Designing a minibinder against a Verrucomicrobiota peroxiredoxin

Our target is a thioredoxin-dependent peroxiredoxin from Verrucomicrobiota, a member of an enzyme family that reduces peroxides.

Here is its sequence: MKLRTAFALVSFLTMALFSFAQPLSVGADAPVVTGTTETGDALSLGDVYARQPYTLVYFYPKADTPGCTAQGCSLRDAYEELLDKGVAIIGVSADKPAAQAKFKEKYNLPFTLIADADKQVIKAFGVPLMFGVAKRSAFLIKDGKIVWADHSASTSRQAEDVLKVLAAQ

The site combines a largely hydrophobic helix near the target's N-terminus, including L9, L13 and L17, with surface loops bearing P61, K62, K96, K119 and the stretch from M130 to R136.

We start from this 82-residue minibinder: DKKLKILEEIYEEIKKELPDDDVSKEFLKNMYEKLKEFYKEGIKIKEILEAFDKELKEIFPDEKDNKPIRKFLKLVKEKLVN

This is the structural model for those sequences.
Amino acid sequence: MKLRTAFALVSFLTMALFSFAQPLSVGADAPVVTGTTETGDALSLGDVYARQPYTLVYFYPKADTPGCTAQGCSLRDAYEELLDKGVAIIGVSADKPAAQAKFKEKYNLPFTLIADADKQVIKAFGVPLMFGVAKRSAFLIKDGKIVWADHSASTSRQAEDVLKVLAAQ
Amino acid sequence: DKKLKILEEIYEEIKKELPDDDVSKEFLKNMYEKLKEFYKEGIKIKEILEAFDKELKEIFPDEKDNKPIRKFLKLVKEKLVN
Repeated sequence: MKLRTAFALVSFLTMALFSFAQPLSVGADAPVVTGTTETGDALSLGDVYARQPYTLVYFYPKADTPGCTAQGCSLRDAYEELLDKGVAIIGVSADKPAAQAKFKEKYNLPFTLIADADKQVIKAFGVPLMFGVAKRSAFLIKDGKIVWADHSASTSRQAEDVLKVLAAQ
Repeated sequence: DKKLKILEEIYEEIKKELPDDDVSKEFLKNMYEKLKEFYKEGIKIKEILEAFDKELKEIFPDEKDNKPIRKFLKLVKEKLVN
């Protein structure tokens, strides 16, 4: 009884730590929003969606941390296969452009990173924020709609997860 | 309140270890403000720290991702719980 009661209180408190958010689900329209790239340039996500059959938009808490590095490197290592299957990749975090640029260069990430310090892209996707950082999430977009979403995305298996989804359709 | 003063001292100490434009500084500030909010609502600091630790592990599963943040929580536990 005491352990169950303490667990319920802790669970209630953890729910109160995230911003109130409703992450986008399968079938939702992909947000047409402009983000700031790691070089400081504006990038319309609508333009990105139009260039490839699929777009993977993934979110991570903070550049150059082990979990975020494993996730990015997973996608980097599968980049040629994903590109061959028509998948553009965009990574998003609340880091500023300089931190995203250093992260991209350090690990040779071949795709664009959005420096979403103003949280415009994070909020457009409904990704929860905990103390100002995005919850690890991933969205696969086709024809302007979300066709797959993982609101608790993996790290080292991120590319494997996406490839499985692509193989199923 | 003596606990709030000690909490502020710990926060200011750890804040100095973070770069000015690091997203972790915003994280620390928001975490500190939420800790104060829960404490003022009458929740025991021990229970607040348990909730923070659970969510911190979910967001940053590797302890090296967030060393100053974990140091903050460790000091709060040492000075205000134990």

All the structures and binding outcomes here are computed predictions, not measurements. Each step makes substitutions in the reference, the best binder so far, and is judged against it.

1. For the V23K+A51Y variant, the interface is predicted to bind worse. In the reference, V23 on the binder's second helix rests against the target's K62, D95 and V133, while A51 on the third helix meets the target's L13. The variant cannot be placed reliably, so its contacts are unknown. Lysine may be repelled by K62, or tyrosine may crowd L13.

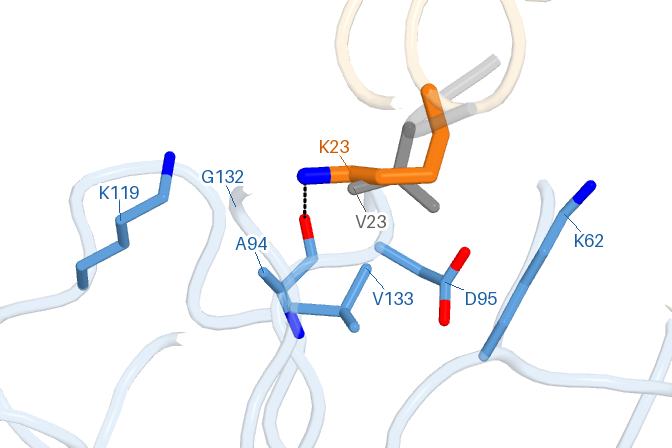
V23K near the target's K62, D95 and V133, with the old side chain gray, the new one orange and target residues blue, as in all the close-ups. The close-ups each come from a single predicted structure, whose polar contacts are dashed; some don't hold up in repeat predictions, and the text doesn't count them.

2. E26Y+F27L appears to impair predicted binding. On the second helix, E26 forms a salt bridge with the target's K119, and F27 lies against the target's F131 and V133. Tyrosine gives up the charge and leucine the aromatic ring. Either loss could explain why no convincing complex emerges.

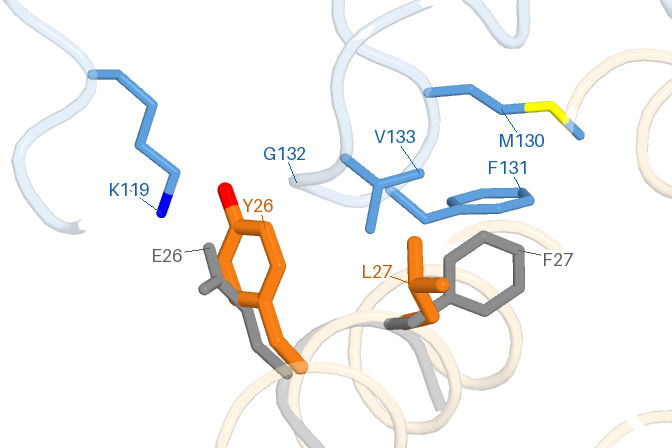
E26Y+F27L laid onto the earlier design's pose, beside the target's K119, F131 and V133.

3. The expected effect of F38M+I48V on affinity is detrimental. The binder's F38, on the second helix, covers L13, A16 and L17 of the target helix, whereas I48 only grazes L13. The variant's position is uncertain. Flexible methionine may cover that patch less well than a flat ring, though shortening I48 could also loosen the binder's own packing.

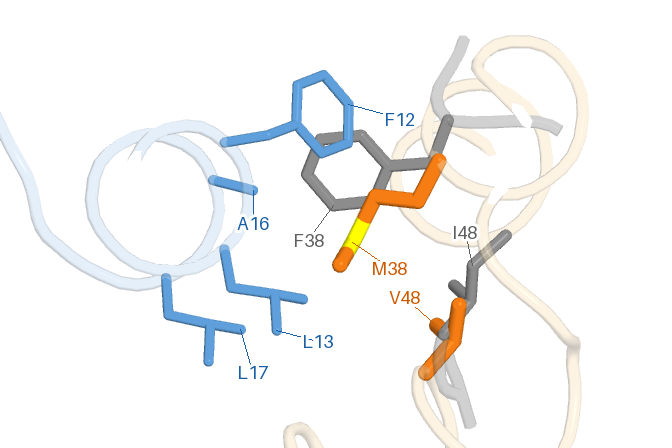
F38M+I48V with the target's L13, A16 and L17.

4. With A51P+E55D+E58I, the modelled interface binds worse. All three sit on the third helix: A51 meets the target's L13, E55 reaches across T14, L17, F18 and M130, and E58 brushes K135. No dependable arrangement is found. Proline could distort the helix and aspartate shortens a well-connected side chain, but we cannot apportion the blame.

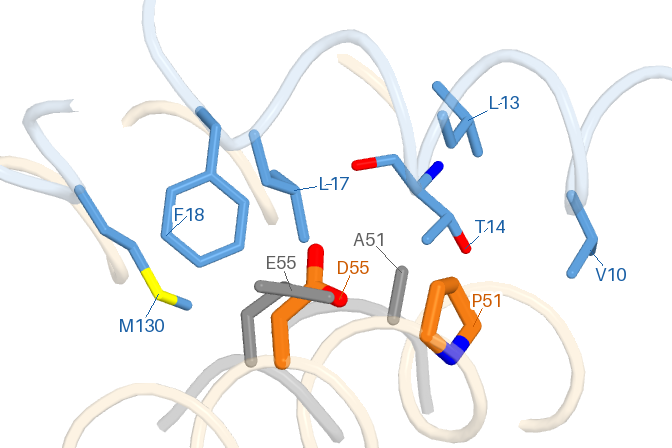
A51P and E55D by the target's L13, T14, L17, F18 and M130.

5. N30E+M31L appears to weaken binding in the model. Both second-helix residues lie against the target's F131, and N30 also hydrogen-bonds to its backbone. Glutamate cannot donate a hydrogen bond as asparagine can, and branched leucine is less adaptable than methionine. These are only possible causes, since the variant has no trustworthy bound structure.

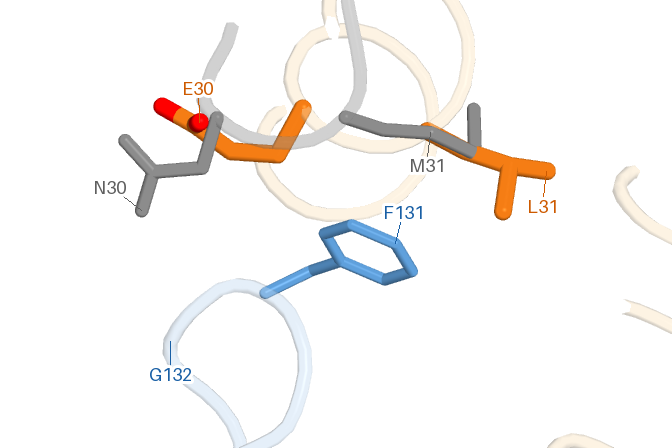
N30E+M31L next to the target's F131 and G132.

6. For F27W+E55D, the predicted effect on affinity is unfavorable, and the binding geometry is unresolved. The binder's F27 has now been made both smaller and larger, which may mean that the surface at the target's F131 and V133 suits phenylalanine's shape. But E55D is also present again, and could fall short of the target's F18 and M130.

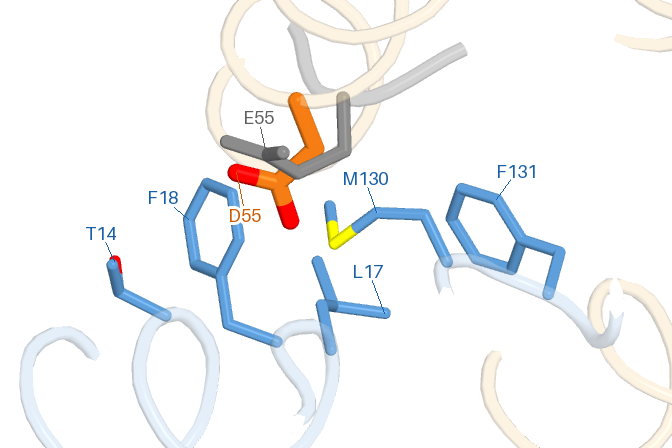
E55D among the target's T14, L17, F18 and M130.

7. The E47D+E63P variant is predicted to bind about as well as the reference. On the third helix, D47 touches the target's L9 just as E47 does, so the extra length seems dispensable. The binder's loop position 63 has no lasting target contact with either side chain. Its E50 gains a contact with the target's V10, without evident benefit, and we keep the starting design.

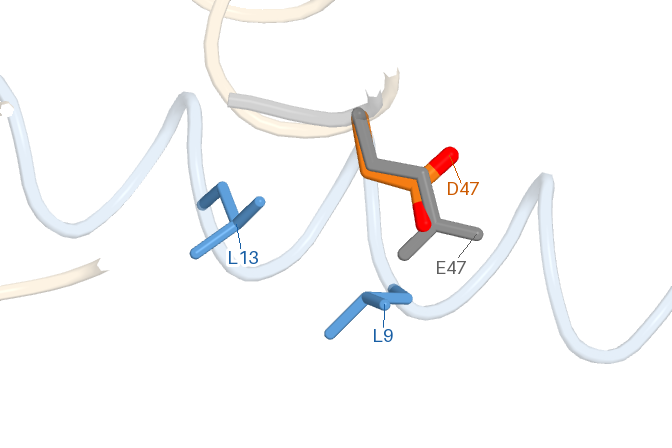
E47D beside the target's L9 and L13.

8. A51L+K54V+D65F appears to reduce predicted binding. In the reference, A51 and K54 on the third helix meet the target's L13 and T14, and the loop residue D65 lies against the target's T65 and P66. All three replacements are more hydrophobic, yet the model finds no secure fit. Added hydrophobicity may be of little use when the shapes do not match.

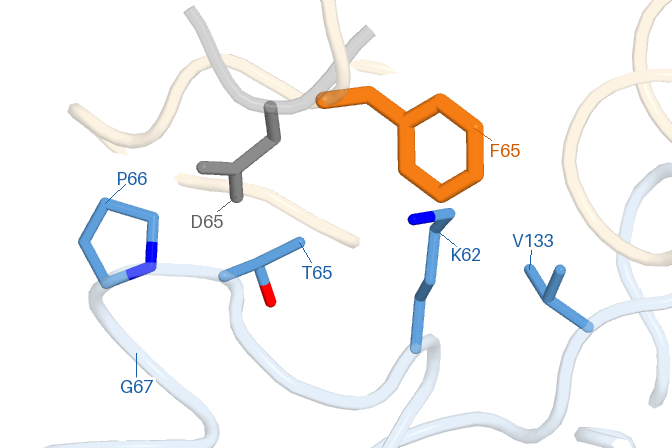
D65F near the target's K62, T65 and P66.

9. The computed effect of N30M+F52V+E58W on affinity is detrimental, with no well-defined complex. Methionine cannot keep N30's hydrogen bond to the target backbone. F52, on the third helix, spans the target's L17 and F131, linking the two parts of the site, and valine is probably too short for that. Tryptophan adds bulk where E58 scarcely reaches the target's K135. Any of these could contribute.

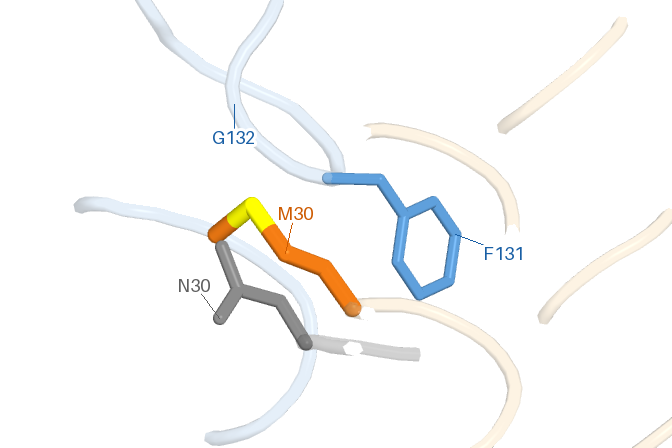
N30M beside the target's F131 and G132.

10. For the D22P+S24Y variant, the interface is predicted to bind far better. At the start of the second helix, D22 makes a salt bridge and S24 a hydrogen bond with the target's K62. Afterwards, P22 rests against the target's K96 and Y24 against K62. Lysine has a long hydrocarbon stem that rings can cover, and proline often suits a helix's first turn. Both may help, and the pair goes forward together as the new reference.

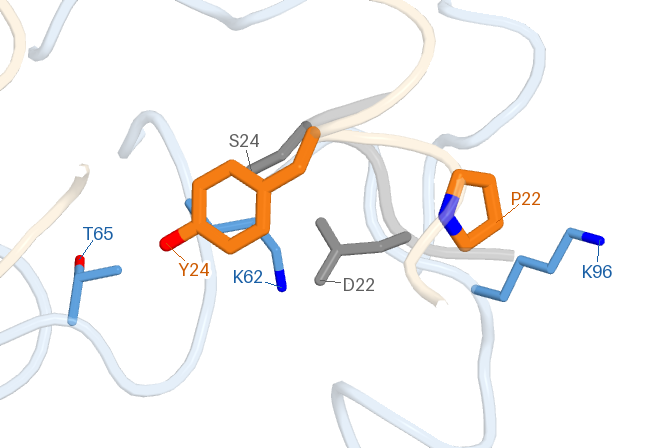
D22P+S24Y with the target's K62, T65 and K96.

11. D21E+A51L appears to impair predicted binding severely. The binder's loop residue D21 now forms a salt bridge with the target's K62, while sitting near the like-charged D95. The longer glutamate might upset that balance, and leucine again puts bulk against the target's L13. With no credible placement for the variant, we cannot tell which matters more.

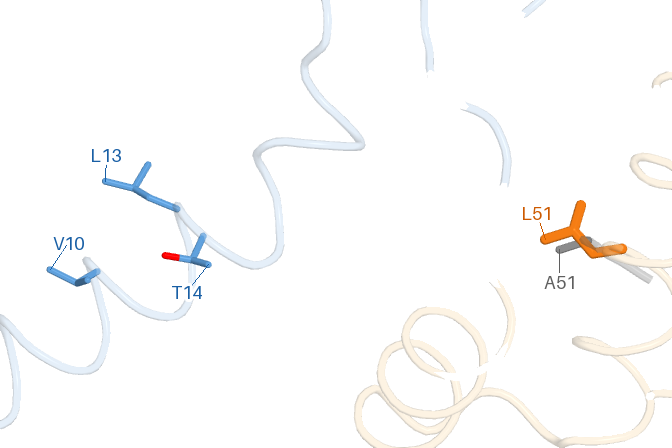
A51L facing the target's V10, L13 and T14.

12. The expected effect of E26A+M31V+E47Y on affinity is strongly detrimental. Alanine cannot pair with the target's K119, valine offers less reach toward F131, and tyrosine brings a large ring to the contact with L9. The model does not settle on a complex. Losing the salt bridge is a plausible cause, shared with step 2, but it is not isolated.

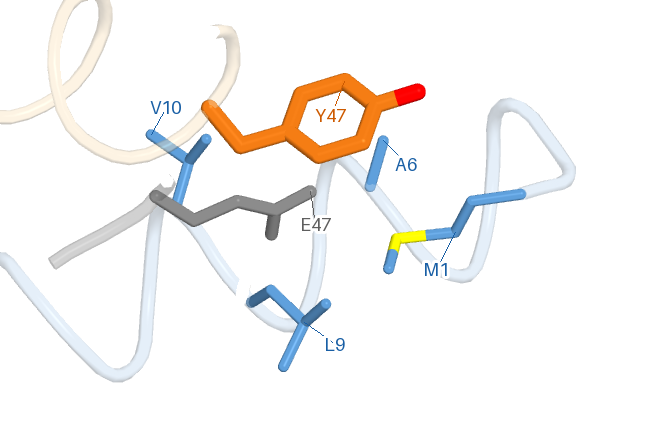
E47Y near the target's A6, L9 and V10.

13. With E41Q+E50K, the modelled interface binds better. Position 41, on the second helix, makes no persistent target contact before or after. On the third helix, E50 skims the target's V10, and K50 has no stable contact at this stage. The contacts do not explain the gain, although the binder does become less negative. Both substitutions join the reference.

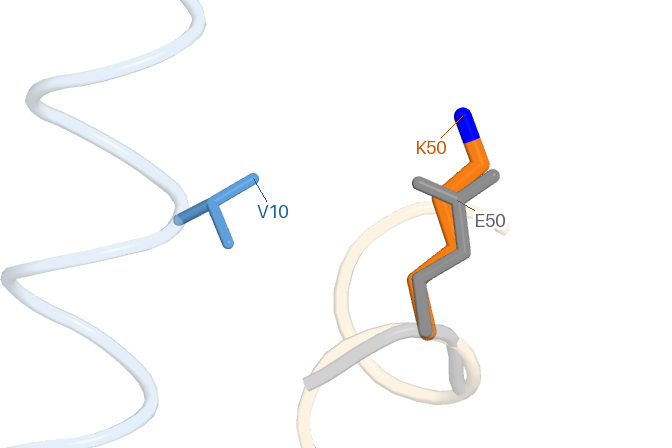
E50K and the target's V10.

14. E26T+A51M appears to weaken binding greatly in the model, leaving its contacts undetermined. Threonine removes the charge that pairs with the target's K119, and methionine enlarges the side chain facing L13. Every replacement so far at binder positions 26 and 51 belongs to a poorer variant. That suggests a need for an acid at one and a small residue at the other, though neither is tested alone.

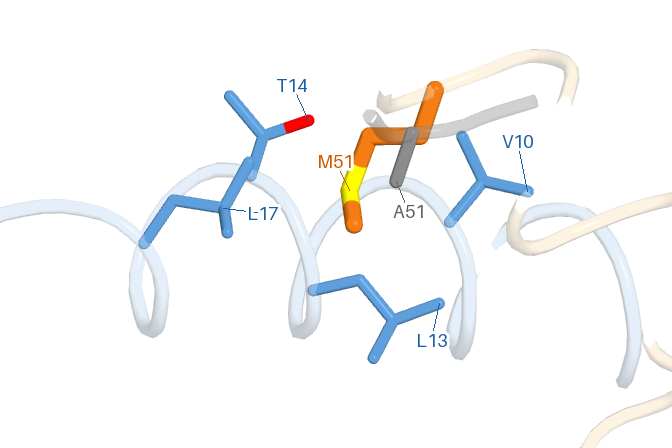
A51M against the target's L13, T14 and L17.

15. For L18I+E58K+K74R, the predicted effect on affinity is beneficial. These positions lie in a binder loop, the third helix and the fourth helix, respectively, and none holds a consistent target contact before or after. The cause is therefore unclear, though it might involve internal packing or another shift toward positive charge. We carry all three forward.

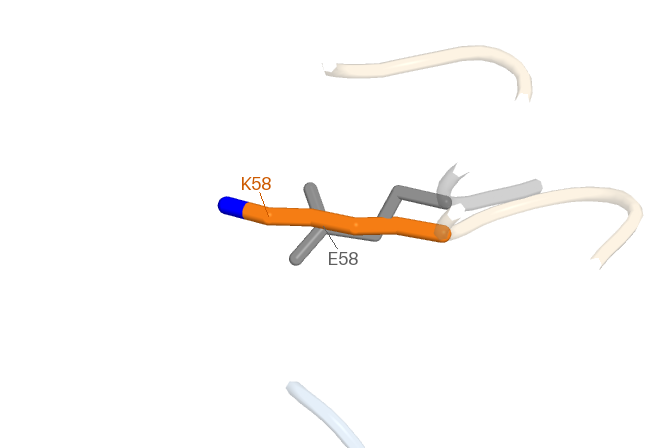
E58K, with no target residue close enough to be drawn.

16. The E47D+I59A variant is predicted to bind better. D47 keeps the contact with the target's L9. On the third helix, I59 leans on the target's P61 and M130, whereas A59 makes a backbone hydrogen bond to R136. The binder's F27 gains the target's M130 and F60 gains T65, while its D62 and D65 lose their contacts with the target's T65–P66 segment. The smaller side chain may let the backbone approach more closely. Since E47D is part of a neutral pair in step 7, I59A is the likelier contributor, but that remains an inference. Both are kept.

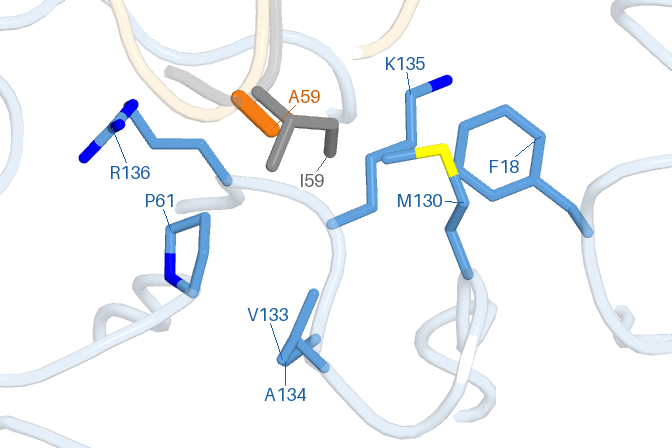
I59A among the target's P61, M130 and R136.

This last variant is the best overall, with a confidently modelled interface and far better predicted binding than the start. It carries L18I+D22P+S24Y+E41Q+E47D+E50K+E58K+I59A+K74R.

Its sequence is: DKKLKILEEIYEEIKKEIPDDPVYKEFLKNMYEKLKEFYKQGIKIKDILKAFDKELKKAFPDEKDNKPIRKFLRLVKEKLVN

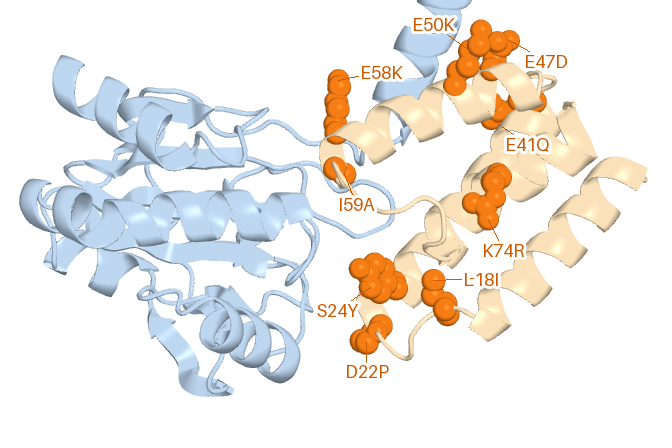
The whole final complex, with the target pale blue, the binder pale orange and side chains that differ from the start as orange spheres.

So what does this target want from a binder? The predictions favor close hydrophobic cover of two patches. The binder's F27, N30, M31 and K34 surround the target's F131, while F38, I43 and a small A51 meet L13 on the target helix. F52 bridges the patches, and the long E55 reaches from the target's T14 to M130.

Around that core, they favor acidic side chains at binder positions 21 and 26, paired with the target's K62 and K119. They also favor proline at 22 with tyrosine at 24, lying against the target's K96 and K62, and probably alanine at 59, whose backbone meets R136. Removing acids at the binder's periphery accompanies further predicted gains, for uncertain reasons.

Because the substitutions come in groups, the cautions apply to combinations more firmly than to single residues. The predictions argue against bulk or proline at binder position 51, losing the charge at 26, shortening E55, replacing N30 or M31, and resizing the phenylalanines at 27, 38 and 52.